The target was a small protein of the YrzI family, or possibly one domain of it, with this sequence: MNAHTFFMTVRELRICQKNYFRNRDQESLKQSKHFEEMIDMEIKRVENEFRKRGLDLYSYKYKK

Its site was a mostly helical surface that mixed acidic, polar and hydrophobic side chains. The starting binder was an antibody Fv: VH: QVQLQQSGPELVRPGVSVKISCKGSGYTFTSFNMHWVKQSHAESLEWIGVIKPSNGKANYNQKFKDKATMTVDISSSTAYLELARLTSEDSAIYYCARSLMNKFSMSYWGQGTLVTVSS VL: DIVMTQTPKFLLVSAGDKVTITCKASQSIDGELTWYQQKPGQSPKLLIYYTMFRLAGVPDRFTGSGYGTDFTFTISTVQAEDLAVYFCQQNRNLPLTFGGGTKVEIK

Predicted structure:
């Protein structure tokens, strides 16, 4: 995923988490978990790419 | 489980008014906005308006301002749509729909109420 | 009022085909676009909000993209159960307005 999509995904995760804290509604909880999974998958994808290339994770530049 | 249960179908004569109910359950009724949507044909959706149950404030589509009145009864977790002076053009399926969180997207919809206006 | 122009009006496709539906807004709505699915005899169901975010439980084959005035909804590999009318809706300005719908039929 590109940098804009990653930012928007994290932003929506935080909105859903805050709504769940405020309202305790199942919709916000389910949506939060969905975004958590998307973010976890992206983190794993990036870590695997660095492992394959033997690159240092701190040198990562997120694509625009 | 979030559910929106609407009142049954209405068959009425022109000039009569009708009041449709929409009972929300499985969530905090006052925490989410309620919308009303008209479906005249399979490919025609029109937004009637939105009401905030916590204070009863409504925003109407100008097209429906003289036709529709939205109200709520917090004690029964029920929203109402009243349609005045019905004509054949008011024959449609009417949906209530609850907002997605605090957004203007609609994530839960009632089953719809068919209103048929016949002479 | 913001006019939403949805195309095409009708698609007849085979299972496994890619489906593409477009919506054009008469003025910028930034990313405030929602996609609904309405199966025969059912109420509309929210699939995608803010252009690209699937509601939890919506299959990955449904995707959305765009910004400003031009928006695209895609079913990557259409299934028989995807027979429905699809609607876009802008939620930037009141009154909320819908596209004219796209009927998708499966051969």
């Amino acid at each position: 995923m590109n940098a804009h999509t990653f930012f928007m995904t994290v932003r929506e995760l935080r909105i859903c988490q805050k709504n769940y804290f405020r309202n305790r509604d199942q919709e916000s909880l389910k949506q939060s978990k969905h975004f958590e999974e998307m973010i976890d998958m992206e983190i794993k994808r990036v870590e695997n790419e660095f492992r394959k290339r033997g690159l240092d994770l701190y040198s990562y530049k997120y694509k625009k | 489980q979030v559910q929106l249960q609407q009142s049954g179908p209405e068959l009425v004569r022109p000039g009569v008014s009708v009041k449709i109910s929409c009972k929300g359950s499985g969530y905090t009724f006052t925490s989410f906005n309620m919308h009303w949507v008209k479906q005249s044909h399979a490919e025609s959706l029109e937004w009637i308006g939105v009401i905030k149950p916590s204070n009863g404030k409504a925003n109407y589509n100008q097209k429906f301002k003289d036709k529709a009145t939205m109200t709520v009864d917090i004690s029964s977790s029920t929203a109402y749509l009243e349609l005045a002076r019905l004509t054949s053009e008011d024959s449609a399926i009417y949906y209530c729909a609850r907002s997605l969180m605090n957004k203007f997207s609609m994530s839960y919809w009632g089953q719809g109420t068919l209103v048929t206006v016949s002479s | 009022d913001i006019v939403m122009t949805q195309t095409p009006k009708f698609l007849l496709v085979s299972a496994g085909d890619k489906v593409t539906i477009t919506c054009k807004a008469s003025q910028s709505i930034d990313g405030e676009l929602t996609w609904y699915q309405q199966k025969p005899g059912q109420s509309p169901k929210l699939l995608i909000y803010y252009t690209m975010f699937r509601l939890a439980g919506v299959p990955d084959r449904f995707t959305g993209s765009g910004y400003g005035t031009d928006f695209t909804f895609t079913i990557s590999t259409v299934q028989a159960e995807d027979l429905a009318v699809y609607f876009c809706q802008q939620n930037r300005n009141l009154p909320l307005t819908f596209g004219g719908g796209t009927k998708v039929e499966i051969k």

Binder residues are marked HC (heavy chain) or LC (light chain) and numbered sequentially along each chain; unmarked residues belong to the target. Every structure and outcome here was computed, and none was measured.

At the start, CDR-H3 surrounded E27 and reached E12, while CDR-H1 met the loop residue D25. CDR-L2 covered M8, E12, Q31, F35 and their neighbours. A script chose each round's substitutions and applied them to the running best.

Round 1, HC F32Y + HC L100F + LC M52L, came out about level with the starting design and was not kept. HC Y32 added a hydrogen bond to N19, HC F100 reached Q31 as well as E27, and HC S31 bonded to N23. However, LC L52 lost the methionine's contact with M8, and HC M101 lost its backbone hydrogen bond to E27. Gains and losses may have cancelled.

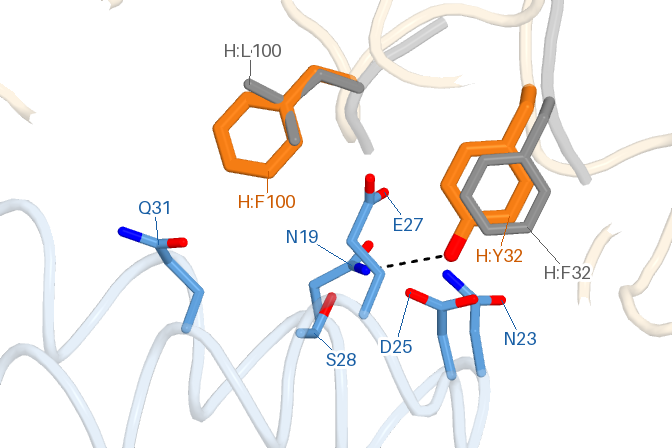
HC F32Y + HC L100F near N19, D25, E27 and Q31, with old side chains gray, new ones orange and target residues blue. Each close-up shows one of several predicted models, with close polar atoms joined by dashes; the description keeps to bonds found in a majority of the models.

In round 2, HC S31G + HC F104P + LC M52F made no clear difference, so the start stood. HC position 31 only grazed N23 either way, and HC position 104 had no lasting contact. LC F52 brushed T5 and M8, where methionine had rested against M8.

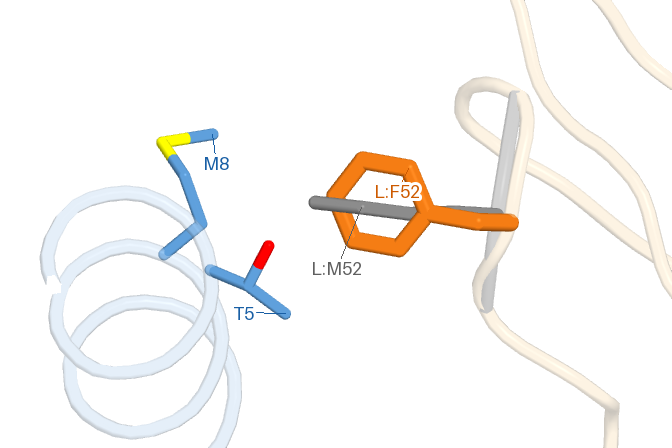
LC M52F beside T5 and M8.

Round 3 introduced LC Y49Q + LC F53L + LC R54L, which underperformed in silico and could not be placed reliably on the target. The framework residue LC Y49 had hydrogen-bonded to E12, LC F53 had covered M8, T9, E12 and F35, and LC R54 had made a backbone hydrogen bond to Q31. Removing both aromatic rings plausibly left this patch poorly filled.

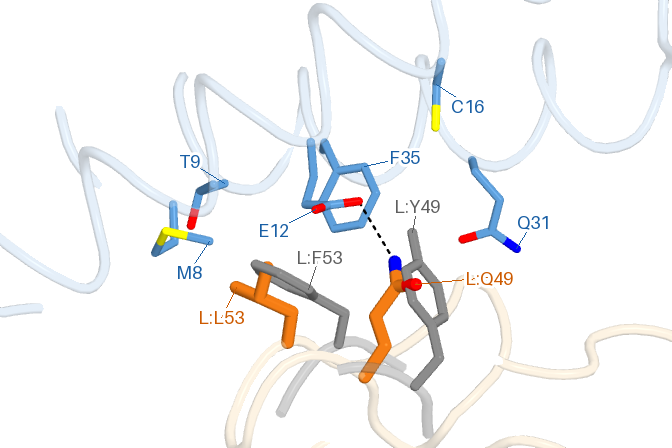
LC F53L + LC Y49Q among M8, T9, E12 and F35.

HC L100V + HC S107F + LC Y49F, in round 4, underperformed too, leaving the binding geometry uncertain. The substitutions shortened a side chain lying against E27 and removed the hydroxyls that had bonded to E27 and E12. Phenylalanine may also have been too bulky for the serine's space.

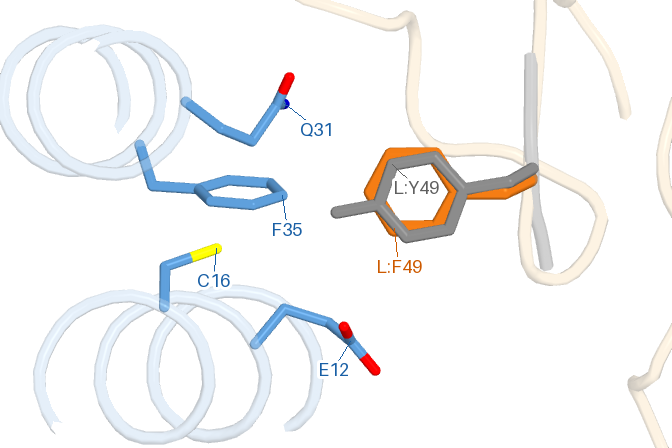
LC Y49F near E12, C16, Q31 and F35.

Round 5 tested HC R98Y + HC N102L + LC Y49L and underperformed by a wide margin, with no trustworthy model of the complex. HC R98 had formed a salt bridge with E27, which neutral tyrosine could not replace. Leucine at LC position 49 could not hydrogen-bond to E12 through its side chain, while HC N102 had only skimmed N19.

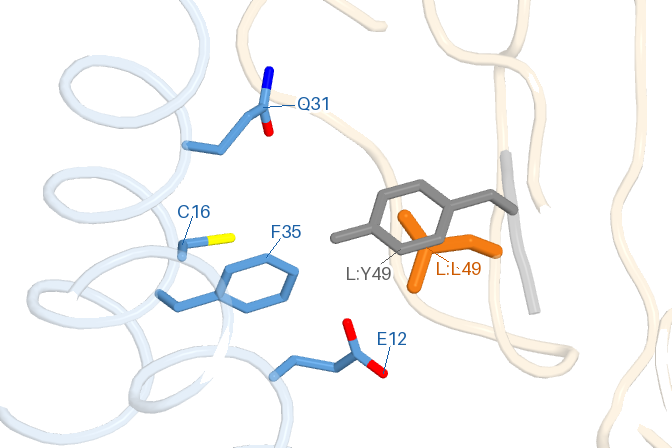
LC Y49L with E12, Q31 and F35.

In round 6, HC R98K + HC L100F outperformed the start in silico and became the running best. Within CDR-H3, lysine preserved the salt bridge to E27, and the phenyl ring extended leucine's contact with E27 to Q31. This broader packing may have outweighed the loss of the HC M101 backbone bond to E27 and the LC F53 contact with T9. Neither substitution was isolated, and HC L100F had brought no net gain in round 1's combination.

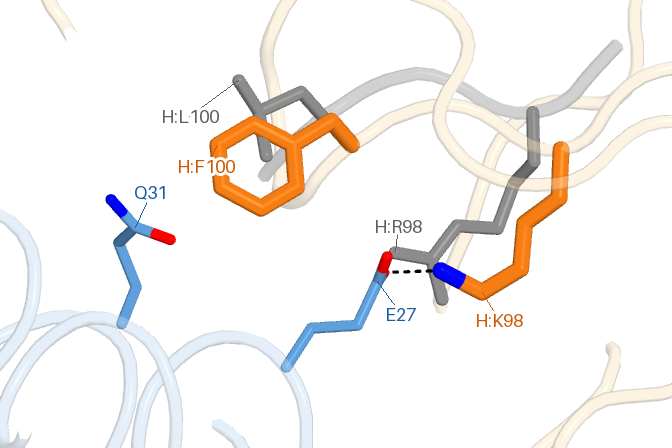
HC L100F + HC R98K beside E27 and Q31.

Round 7, LC Y49F + LC R54K, roughly matched the running best and was not adopted. LC F49 gave up E12 but lay against Q31 and F35, and LC F53 regained T9. LC K54 kept the backbone bond to Q31. The tyrosine hydroxyl therefore seemed dispensable here when the ring remained.

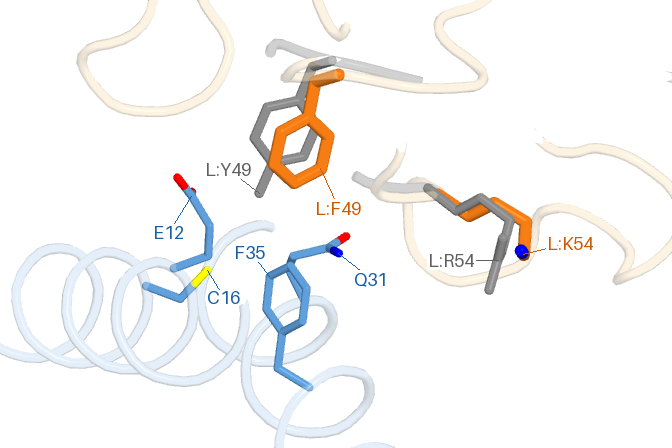
LC Y49F + LC R54K near E12, Q31 and F35.

With HC N102E + LC Y49K, round 8 underperformed heavily and yielded no dependable pose. Lysine might have been expected to pair with E12, but it replaced a ring that both covered and hydrogen-bonded to that residue. Glutamate, replacing an asparagine at the fringe of N19, also brought negative charge toward a site with several acids.

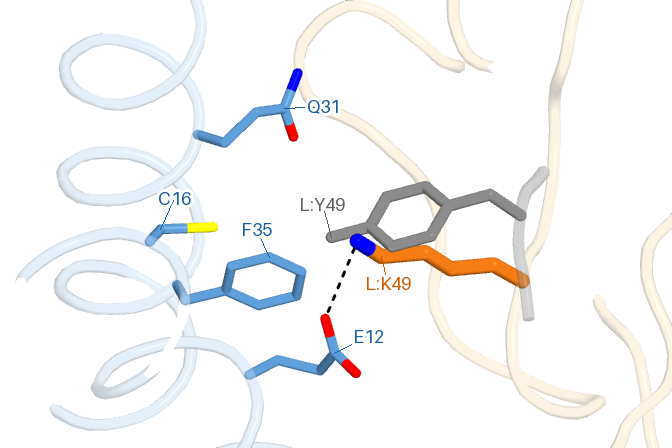
LC Y49K beside E12, C16 and F35.

Round 9 combined HC Y108S + LC M52R and underperformed in silico. The binder adopted a different pose, in which HC S108 lacked tyrosine's contact with E27 and LC R52 lay loosely by M41 instead of against M8. Losing packing in both regions may have prompted the shift.

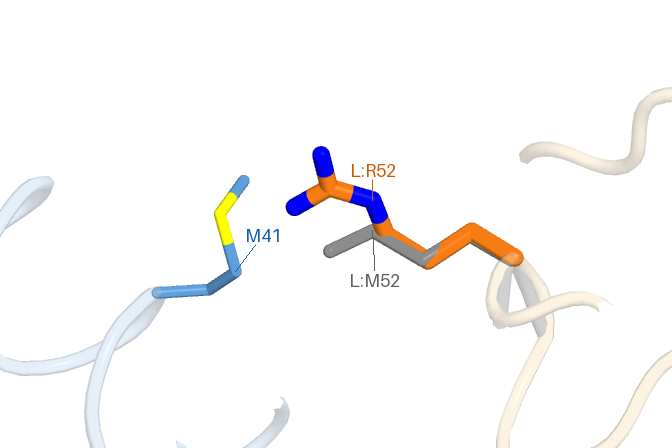
LC M52R near M41, with the old binder laid onto the new pose.

HC Y108K + LC Y49N + LC L55S fell far below the running best in round 10, and its placement was unresolved. The tyrosines had rested against E27 and E12 respectively, and LC L55 had grazed Q31. The polar replacements probably could not supply the same packing surface.

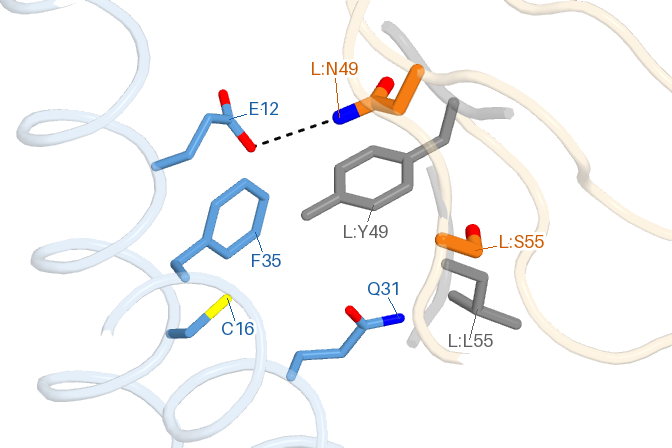
LC Y49N + LC L55S near E12, Q31 and F35.

Round 11 made HC S31T + HC F32Y, which outperformed the running best and was carried forward. In CDR-H1, threonine reached N23, where serine had made no stable contact. Tyrosine kept the ring against D25 and added hydrogen bonds to N19 and D25. A hydroxyl suited these amide and carboxylate partners, although either substitution could have contributed to the gain.

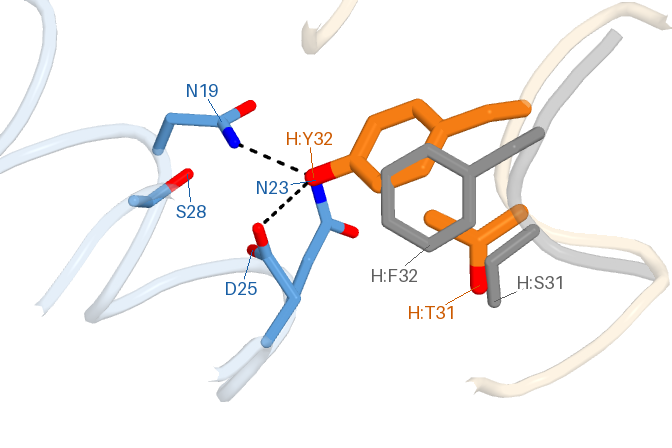
HC F32Y + HC S31T among N19, N23, D25 and S28.

In round 12, HC Y32V + HC K98L + HC Y108H underperformed severely, giving no reliable complex. Valine could not reproduce tyrosine's bonds to N19 and D25, leucine removed the charge paired with E27, and histidine offered E27 a smaller ring. As in round 5, a large drop accompanied a neutral HC position 98, again alongside other changes.

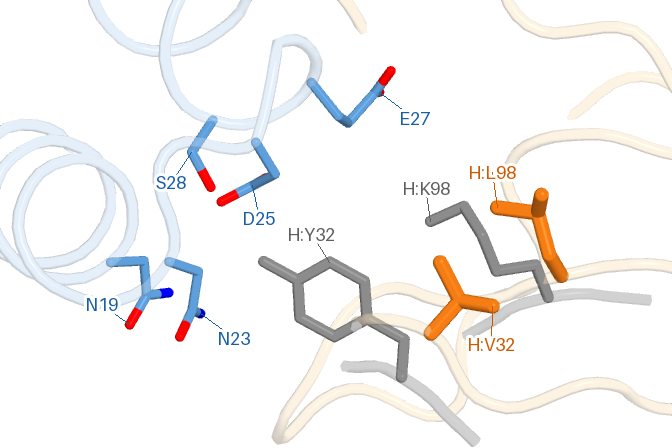
HC Y32V + HC K98L near N19, D25 and E27.

Round 13, HC S107G + LC A56D, underperformed in silico. Glycine lost serine's hydrogen bond to E27. LC D56 still met K30 and H34 and kept the backbone bond to Q31, but no longer packed against Q31. Elsewhere, HC Y32 and HC M101 gained contact with E27 while losing N19, and HC T31 left N23, suggesting an unfavorable shift of the heavy-chain loops.

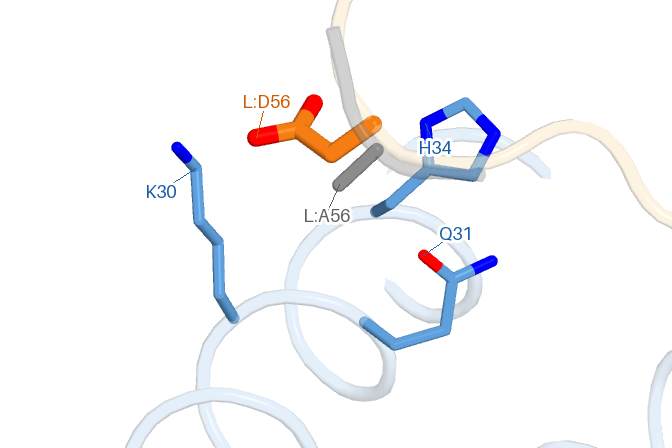
LC A56D beside K30, Q31 and H34.

HC Y32R + LC R54N + LC A56Q underperformed the running best in round 14. HC R32 kept a hydrogen bond to N19 and formed a salt bridge with D25, and LC Q56 retained alanine's contacts. However, the ring against D25 was gone, as were the LC R54 backbone bond to H34 and the HC T31 contact with N23. The new charge pair apparently did not compensate.

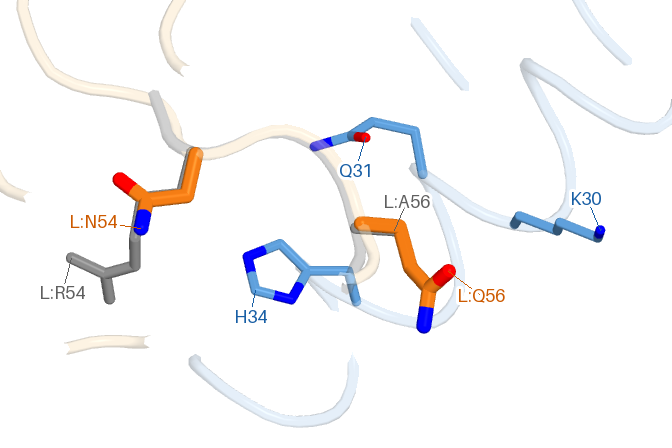
LC A56Q + LC R54N with K30, Q31 and H34.

Round 15 brought HC K103Y + HC F104N + LC G31L, which outperformed in silico and became the running best. HC Y103 exchanged lysine's salt bridge with E12 for a hydrogen bond and packing against the same residue. HC position 104 stayed off the target, and LC L31 in CDR-L1 came just within reach of M8. Tyrosine's combination of ring and hydroxyl was the most visible explanation, but it was not tested alone.

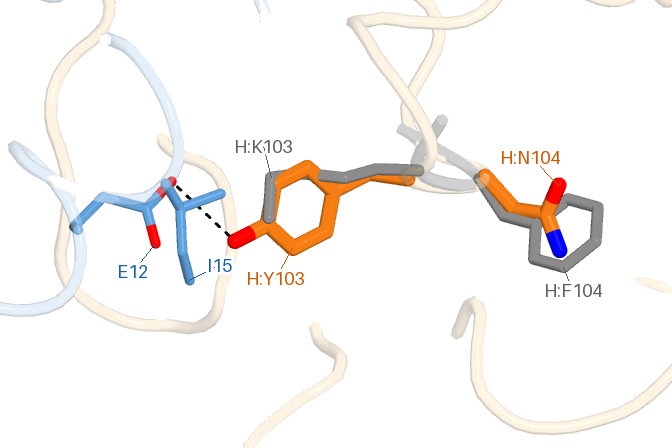
HC K103Y + HC F104N near E12 and I15.

In round 16, the reversions HC Y32F + LC L31G underperformed. Phenylalanine still lay against D25 but lost the hydrogen bonds to N19 and D25, and glycine gave up the faint contact with M8. Together with round 11, this pointed to a useful role for the HC Y32 hydroxyl.

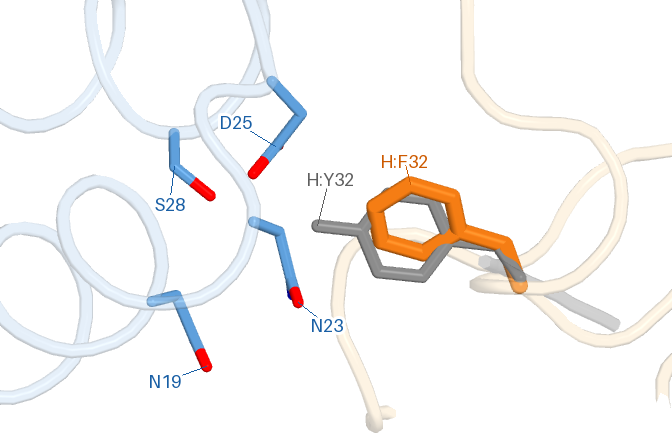
HC Y32F beside N19, N23 and D25.

Round 17 tried the reversions HC F100L + HC Y103K and underperformed as well. Leucine no longer reached Q31, and lysine restored the E12 salt bridge at the expense of ring packing. HC M101 recovered its backbone bond to E27 and met S28 but left I15, while HC Y108 left E27. The aromatic pair seemed to fit this helical surface better.

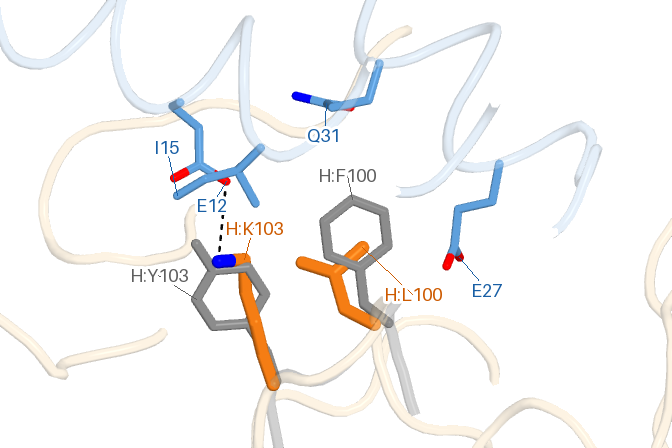
HC Y103K + HC F100L among E12, I15, E27 and Q31.

For HC F100W + LC M52R, round 18 showed a large underperformance and no credible pose. Tryptophan may have overfilled phenylalanine's place against E27 and Q31. Arginine, also present in round 9, put a charge where methionine had met the hydrophobic M8.

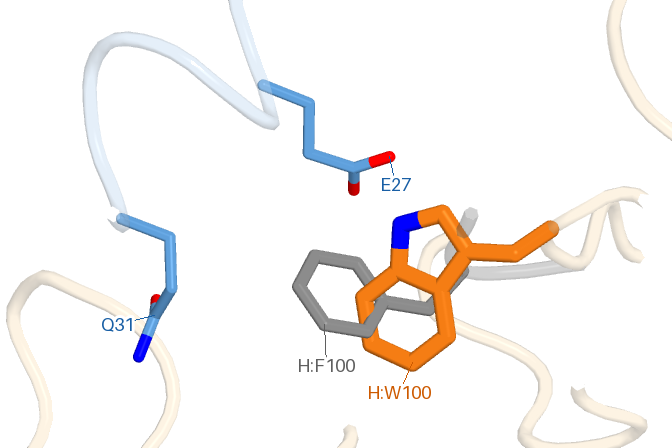
HC F100W near E27 and Q31, with the variant laid onto the earlier design's pose.

The overall best was the round 15 design, carrying HC S31T + HC F32Y + HC R98K + HC L100F + HC K103Y + HC F104N + LC G31L. It far outperformed the start in silico, and its predicted interface was moderately confident. Its sequence was: VH: QVQLQQSGPELVRPGVSVKISCKGSGYTFTTYNMHWVKQSHAESLEWIGVIKPSNGKANYNQKFKDKATMTVDISSSTAYLELARLTSEDSAIYYCAKSFMNYNSMSYWGQGTLVTVSS VL: DIVMTQTPKFLLVSAGDKVTITCKASQSIDLELTWYQQKPGQSPKLLIYYTMFRLAGVPDRFTGSGYGTDFTFTISTVQAEDLAVYFCQQNRNLPLTFGGGTKVEIK

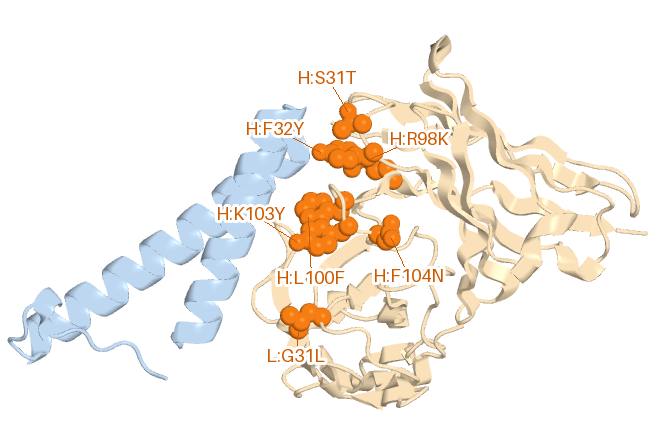
The whole final complex, with the target pale blue, the binder pale orange and side chains that differ from the start as orange spheres.

The predictions favored aromatic packing combined with polar partners for the target's acids, though every preference was inferred from grouped substitutions. Around E27, they favored a positive charge at HC position 98, phenylalanine at HC position 100, the small hydroxyl of HC S107 and the ring of HC Y108. Tyrosine suited HC position 32, facing N19 and D25, and HC position 103, facing E12. HC T31 met N23, and HC M101, never varied, covered I15, C16 and N19.

On the light chain, the favored designs kept a ring at LC position 49, hydrophobic LC M52 and LC F53 over M8, and backbone hydrogen bonds from LC R54 and LC A56 to Q31. The predictions disfavored combinations that stripped the interface rings, neutralized HC position 98, put tryptophan at HC position 100 or placed arginine at LC position 52. Designs that traded tyrosine for a salt bridge to E12 or D25 were also predicted to fare worse.